# Mutating a minibinder against a PLD phosphodiesterase domain

The target is a PLD phosphodiesterase domain-containing protein from Bacteria candidate phyla, possibly shown here as a single domain.

Target sequence: MFSKSTLYDQDTFYRAFMRDLLHSKDEVIIESPFITEKRMRTLLPIFAKLRSRNVRIVINTRNPNEHDGDYYYQALNAIYELQALGVTVLYTAGHHRKLAILDRKVVYEGSLNILSFNDSCEIMRKIASEKAAKQLCAFIAIDRYARSK

Starting minibinder sequence: MDEWQQPLASEVRRAMRRIEEYFRRHPEDGDGNPAGLAALTPEQLRRRLRRAKRAGPEVAAAFRHRVRRAHER

Predicted starting complex, target first:
């Protein structure tokens, strides 16, 4: 068993996550299959602040065409705004992971979509471990994209 | 790995430009007229949606989004 972890639900995760985001210094990696306008209203200003400090941000998500109706537009618009901030946005076929890796030191993983509005019963686990962060980065092969220009 | 694509930045920009161009040509359908959108009759809504669909699926999605937001007030 590795280092201690903290559990959050849908009511407690986002405040904790936003606090940790604001303190990130080097790199933020987020995977979320959905990106919605309501959630992005609070996250975009934080991402802008991080980008003004040259914090690298990588987001992996679903291609907008995989969404129907209103979610299609919301994803398109959100990705457009993120790219204007200098966020690297990627997509992967069949993407469904919900995770974040902050400064290669902290991992969040669980059932909550990180970049969408959610009022369902969910769980997220925070693990403060460089070893866990390194392992997860290798598993998702993020360094292949991190060095791409 | 060809299936790992940089987001299609040109494709996203192109889609957003088509959306912006549509609402420039049809400002009555846009975010600057929420009262007008909320007041559309079902028949008027169907006509506006058909026009948006002809401009593209991303435009239709954007129009639906604006109508939904206008009704949430």
């Amino acid at each position: 068993m590795f280092s201690k972890s903290t559990l959050y639900d849908q009511d407690t995760f986002y405040r904790a996550f936003m606090r940790d985001l604001l303190h990130s210094k080097d790199e933020v990696i987020i995977e979320s299959p959905f990106i919605t306008e309501k959630r992005m209203r609070t996250l975009l200003p934080i991402f802008a602040k991080l980008r003004s400090r040259n914090v690298r941000i990588v987001i992996n998500t679903r291609n907008p065409n995989e969404h129907d109706g209103d979610y299609y537009y919301q994803a398109l618009n959100a990705i457009y705004e993120l790219q204007a901030l200098g966020v690297t946005v990627l997509y992967t076929a069949g993407h469904h992971r919900k995770l974040a890796i902050l400064d290669r030191k902290v991992v969040y993983e669980g059932s909550l979509n990180i970049l969408s509005f959610n009022d369902s019963c969910e769980i997220m686990r925070k693990i403060a471990s460089e070893k866990a962060a390194k392992q997860l980065c290798a598993f998702i092969a993020i360094d292949r994209y991190a060095r791409s220009k | 790995m060809d299936e790992w694509q940089q987001p299609l930045a040109s494709e996203v920009r192109r889609a957003m430009r088509r959306i912006e161009e549509y609402f420039r040509r049809h400002p009555e359908d846009g975010d600057g007229n929420p009262a007008g959108l909320a007041a559309l009759t079902p028949e008027q809504l169907r006509r506006r949606l058909r026009r948006a669909k002809r401009a593209g699926p991303e435009v239709a999605a954007a129009f639906r989004h604006r109508v939904r937001r206008a009704h949430e007030r």

Every structure and outcome below is a computed prediction, and none has been measured.

## The N-terminal loop and helix 1

Trial 1 makes the mutations E3S, in the binder's N-terminal loop, and R13Q, in its helix 1, and the pair is predicted to be neutral. Position 3 only grazes the target with either side chain. Gln13 rests against the target's Tyr80, which Arg13 just brushed, and hydrogen bonds to target Gln83. These extra contacts bring no net gain, so the starting design remains the incumbent, the best design so far.

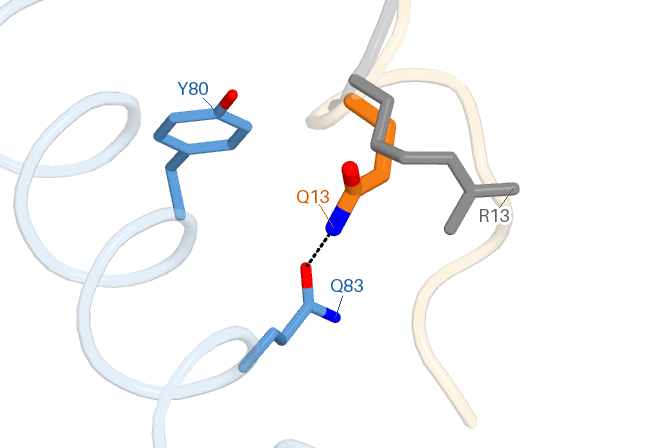
R13Q beside target Tyr80 and Gln83, with the old side chain in gray, the new one in orange and target residues in blue. These views use one predicted model apiece and draw its polar contacts as dashes; the discussion ignores those that don't recur across predictions.

Trial 2 introduces L8S in the same loop and ranks better. Leu8 lay against the target's Tyr91, whereas the small, polar serine only skims target Gln83. The gains appear in its neighbors: binder Pro7 takes up the contact with Tyr91, Gln6 meets target Leu90, and Asp2 forms a salt bridge with target Arg97. Removing the bulky leucine may let the whole loop settle more favorably. Ser8 is carried forward.

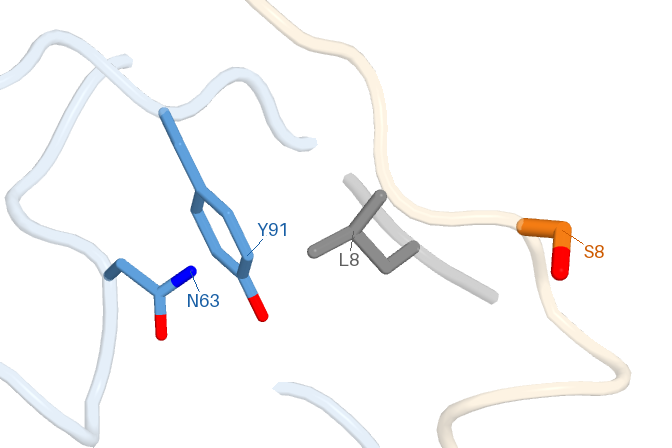
L8S with target Asn63 and Tyr91.

In trial 3, R13M is predicted to be deleterious. The incumbent's Arg13 now leans on the target's Tyr80, but methionine hardly reaches that ring. Farther away, binder Arg64 loses contact with target Gly69. Since glutamine was tolerated alongside E3S, this position may suit a long side chain with a polar end, without strictly needing a charge. Arg13 stays.

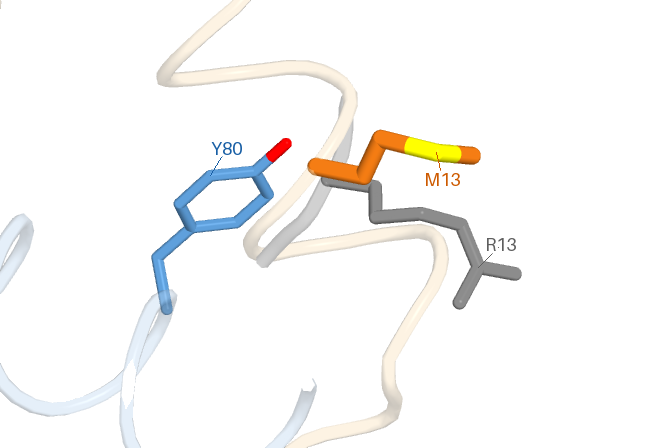
R13M next to target Tyr80.

## Helix 4 and the target's Tyr72 and Tyr73

Trial 4 combines D2A in the loop with A61R in helix 4, and it ranks far worse. Ala2 gives up the salt bridge to the target's Arg97 and finds no lasting contact. Binder Ala61 touched both Tyr72 and Tyr73 of the target, while the long arginine keeps only Tyr72. Tyr73 instead meets binder Met16 and hydrogen bonds to binder Arg66, and the binder's Arg64 leaves target Gly69. Either mutation could be responsible, and neither is kept.

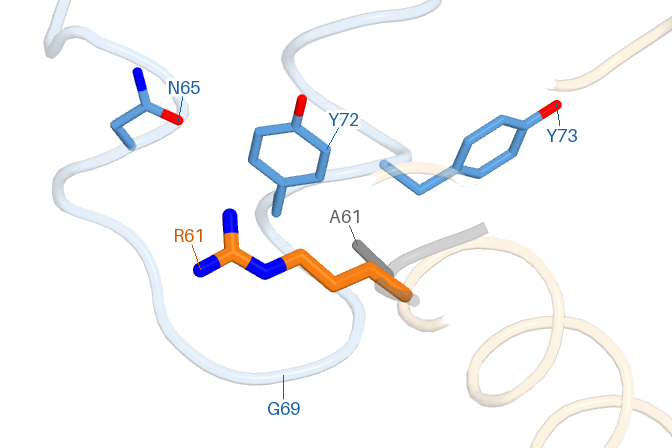
A61R among target Asn65, Gly69, Tyr72 and Tyr73.

Trial 5 pairs A61M with R68H, both in helix 4, and is predicted to be strongly deleterious. Met61 lies against the target's Gly69 and Tyr72 but loses Tyr73. His68, shorter than arginine and mostly uncharged, drops the salt bridge to target Asp70. Binder Arg66 and Arg64 shift their contacts as in trial 4, and binder Ala15 parts from target Leu76. Crowding at 61 and the lost charge pair are both plausible causes, and the incumbent stands.

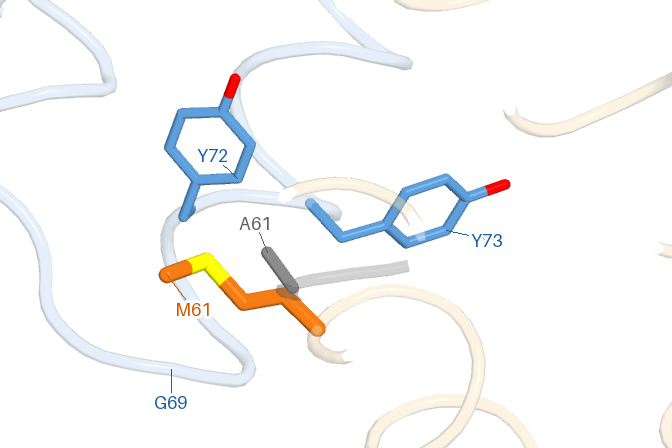
A61M with target Gly69, Tyr72 and Tyr73.

## The tip of the loop and the helical contact face

Trial 6 brings E3P and W4Y into the loop, and the design ranks better. Pro3, like the glutamate it replaces, is only lightly in touch with the target. Trp4 rested on target Leu90 and Tyr145. Tyr4 keeps these, adds target Asn60 and Ile142, and hydrogen bonds to the backbone of target Ile140. Binder Asp2 also switches partners, leaving the target's Arg97 for a salt bridge with Arg144 and a hydrogen bond and close contact with Tyr145.

A slimmer ring tipped with a hydroxyl seems to suit this partly greasy, partly polar site, and proline may stiffen the loop. The credit cannot be divided between them, and both enter the incumbent.

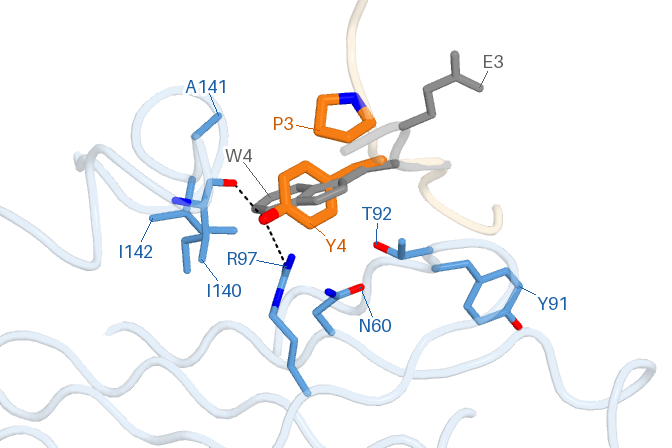
W4Y and E3P near target Asn60, Tyr91, Thr92, Arg97, Ile140, Ala141 and Ile142.

With M16L in helix 1, trial 7 ranks far worse. Leucine touches the same target residues as methionine, namely Leu76, Asn77 and Tyr80, and binder Val12 even gains contact with Leu76. The losses are in helix 4, where binder Ala61 separates from target Tyr73 and binder His65 loses its hydrogen bond to target Asp70. A branched side chain may fit less well than flexible methionine and so disturb the seating of both helices. Met16 is retained.

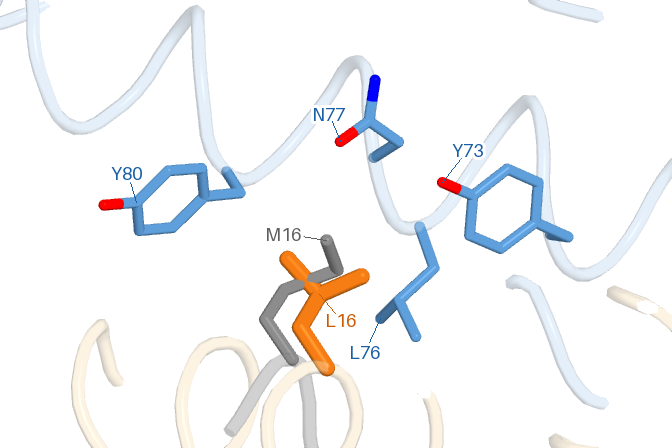
M16L against target Tyr73, Leu76, Asn77 and Tyr80.

Trial 8 tests A62W in helix 4, which is predicted to be deleterious. Alanine and tryptophan both lie against the target's Tyr73, so the large ring finds no new partner. The contacts do not explain the decline, although there may simply be little room here. Ala62 stays.

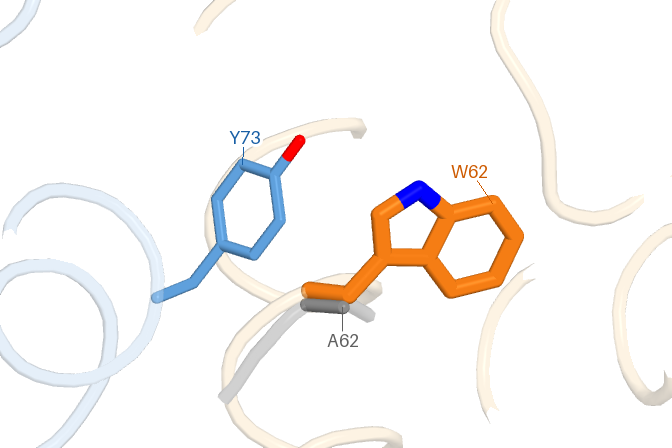
A62W beside target Tyr73.

R66I, a turn farther along helix 4, ranks worse in trial 9. Arg66 only brushes the target's Tyr73, and isoleucine makes no consistent contact at all. So little is lost that the cause is uncertain. Isoleucine may be too short to reach the ring, and its branching near the backbone is less favorable in a helix. The mutation is dropped.

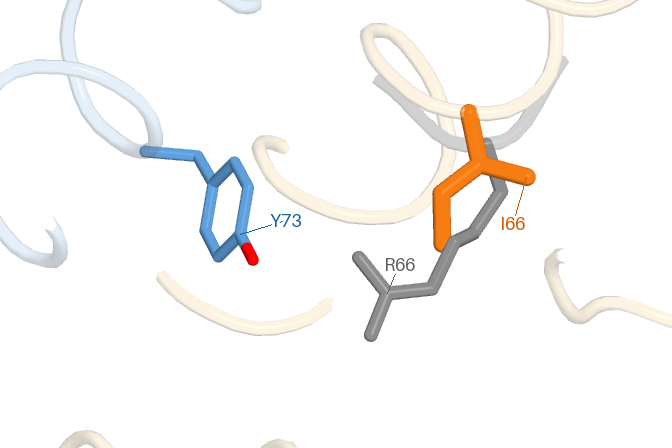
R66I and target Tyr73.

## The loop along the target's strand

Trial 10 changes the loop with Q6E and is predicted to be deleterious. Glutamine and glutamate have nearly the same shape, and both rest on the target's Leu90. With the contact unchanged, a reasonable inference is that a negative charge is costly against this hydrophobic surface. The incumbent keeps Gln6.

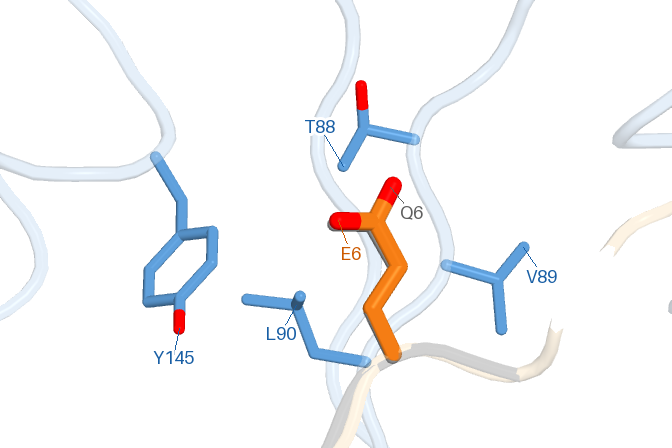
Q6E with target Thr88, Val89, Leu90 and Tyr145.

Next door, P7A is predicted to be beneficial in trial 11. Ala7 preserves proline's contacts with the target's Val89 and Tyr91, along with its backbone hydrogen bond to target Gln83. It also forms a backbone-to-backbone hydrogen bond with Val89, while binder Val12 gains contact with target Leu76. Proline has no amide hydrogen to donate, so alanine probably helps by letting the loop pair more fully with the target's strand. Ala7 joins the incumbent.

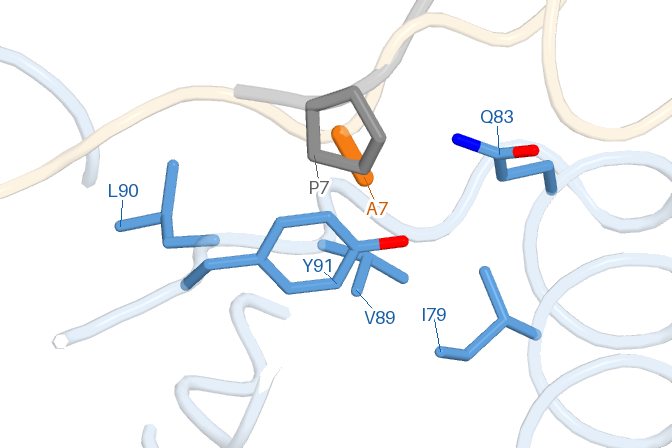
P7A alongside target Ile79, Gln83, Val89, Leu90 and Tyr91.

## Helix 4 and the loop, side by side

Trial 12 returns to helix 4 with A61I, which ranks far worse. Isoleucine contacts the target's Gly69 and Tyr72 but loses Tyr73. Once again binder Arg64 leaves target Gly69 and binder Arg66 hydrogen bonds to target Tyr73. New contacts from binder Met16 to target Tyr73 and from binder Arg69 to target Glu37 do not compensate.

This time position 61 changes alone. Because arginine and methionine produced a similar rearrangement, the likely lesson is that larger side chains push helix 4 out of its preferred position. Ala61 remains.

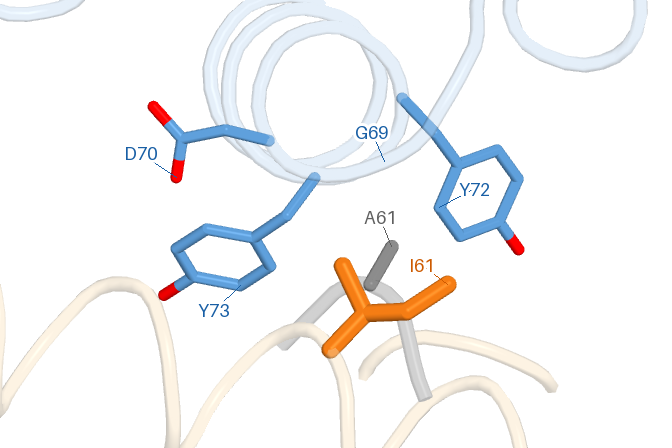
A61I among target Gly69, Asp70, Tyr72 and Tyr73.

Trial 13 makes Q5R in the loop and E58L in helix 4, and together they rank worse. Arg5 keeps the backbone hydrogen bond to the target's Tyr91 but loses glutamine's packing against it. Leu58 holds glutamate's contact with target Tyr72 and extends to target Leu76. Binder His65 and Arg69 both settle against target Glu37, but binder Ala15, Ala61 and Arg64 lose target Leu76, Tyr73 and Gly69, respectively. Added hydrophobic contact in one place may be displacing it in others. Both mutations are set aside.

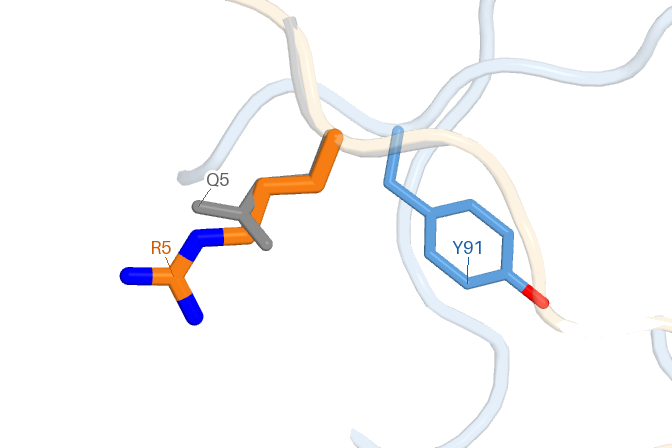
Q5R next to target Tyr91.

Q5M, tested alone in trial 14, is predicted to be neutral. Like arginine, methionine keeps the backbone bond to the target's Tyr91 and gives up the packing. That suggests the backbone matters most at this position, and it hints, without proving it, that E58L caused the previous decline. The incumbent is unchanged.

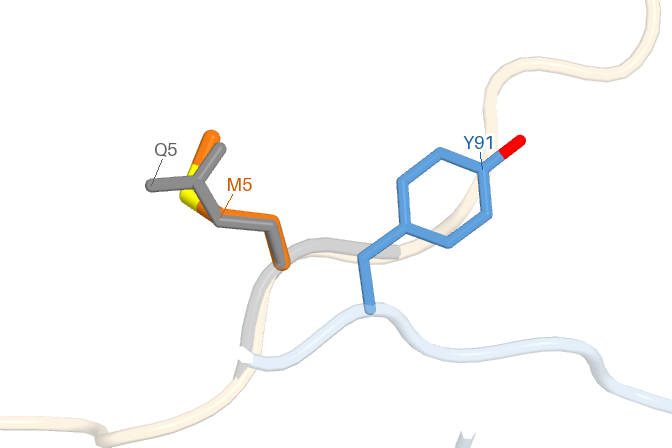
Q5M next to target Tyr91.

In trial 15, R66F in helix 4 ranks about level with the incumbent. Phenylalanine lies against the target's Tyr73, which arginine only grazed. Both can reach the ring, unlike isoleucine, which may be why they fare better than it does. The closer aromatic contact offers no further advantage, so Arg66 stays.

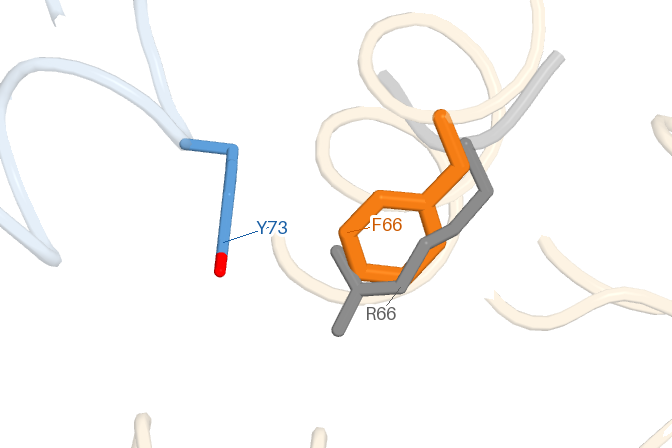
R66F beside target Tyr73.

Trial 16 joins D2H in the loop to P57L in helix 4 and is predicted to be strongly deleterious. Asp2 had a salt bridge with the target's Arg144, plus a hydrogen bond and packing with Tyr145, whereas His2 touches target Thr92 instead. Pro57 was just within reach of target Tyr72, and Leu57 has no stable partner. The whole binder shifts, separating its Ala61 from target Tyr72 and its Arg64 from target Gly69, and breaking its His65 hydrogen bond to target Glu37. Losing the acidic anchor could explain this, but so could replacing a rigid proline. Neither mutation is kept.

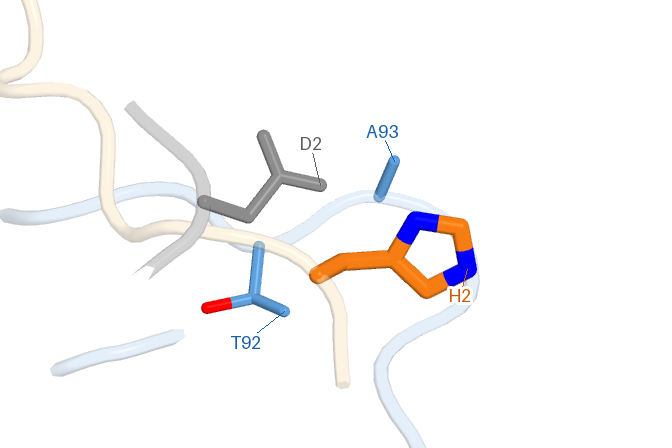
D2H near target Thr92 and Ala93, with the old binder laid onto the new pose.

Trial 17 applies A7P in the loop and R68E in helix 4, and it ranks worse. Restoring proline removes the backbone bond to the target's Val89, and binder Val12 loses target Leu76, reversing the gains of trial 11. Glu68 replaces a salt bridge to target Asp70 with a like charge that scarcely contacts it. Trial 11 already argues against proline here, so the separate cost of R68E is unclear. Both are discarded.

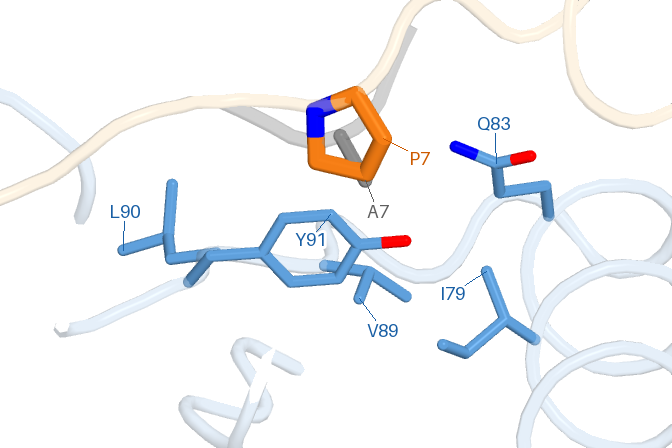
A7P alongside target Ile79, Gln83, Val89, Leu90 and Tyr91.

## What this target wants from a binder

The best design overall is the incumbent from trial 11, carrying E3P, W4Y, P7A and L8S. It ranks far better than the start, and its interface is predicted with confidence.

Final sequence: MDPYQQASASEVRRAMRRIEEYFRRHPEDGDGNPAGLAALTPEQLRRRLRRAKRAGPEVAAAFRHRVRRAHER

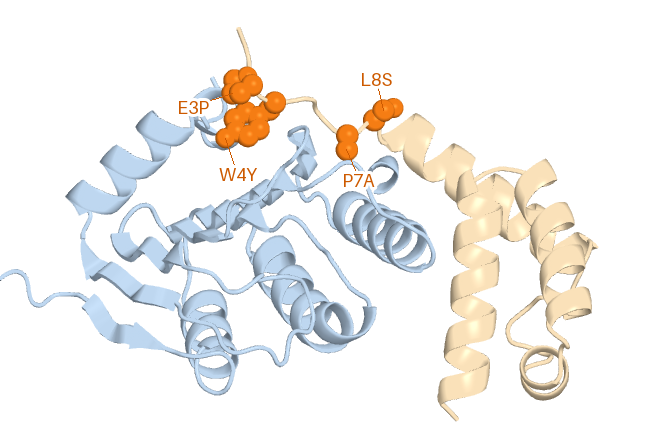
The final complex, with the target in pale blue, the binder in pale orange and the side chains that differ from the start as orange spheres.

The predictions favor a binder loop that pairs with the target's strand, through backbone bonds from position 5 to target Tyr91 and from position 7 to target Val89. Alanine is preferred to proline at 7, serine to leucine at 8, and uncharged glutamine to glutamate at 6. Binder Tyr4, introduced with Pro3, sits among the target's Asn60, Leu90, Ile142 and Tyr145 and hydrogen bonds to its Glu31 and Ile140. An acidic residue at 2 complements target Arg144, though it was never changed alone.

In helix 1, the modelled interface rests on the binder's hydrophobic Val12, Ala15, Met16 and Ile19, which cover the target's Tyr73, Leu76, Ile79 and Tyr80. Methionine is strongly favored over leucine at 16, and arginine over methionine at 13.

In helix 4, the predictions favor alanines at 61 and 62 against the target's Tyr72 and Tyr73, with arginine or phenylalanine over isoleucine at 66. Binder His65, Arg68 and Arg69 supply hydrogen bonds and positive charge for the target's Glu37 and Asp70. Designs that enlarge those alanines or give up the salt bridges rank worse, although the bridges were only lost alongside other changes, and the clearest thing to avoid is bulk at position 61.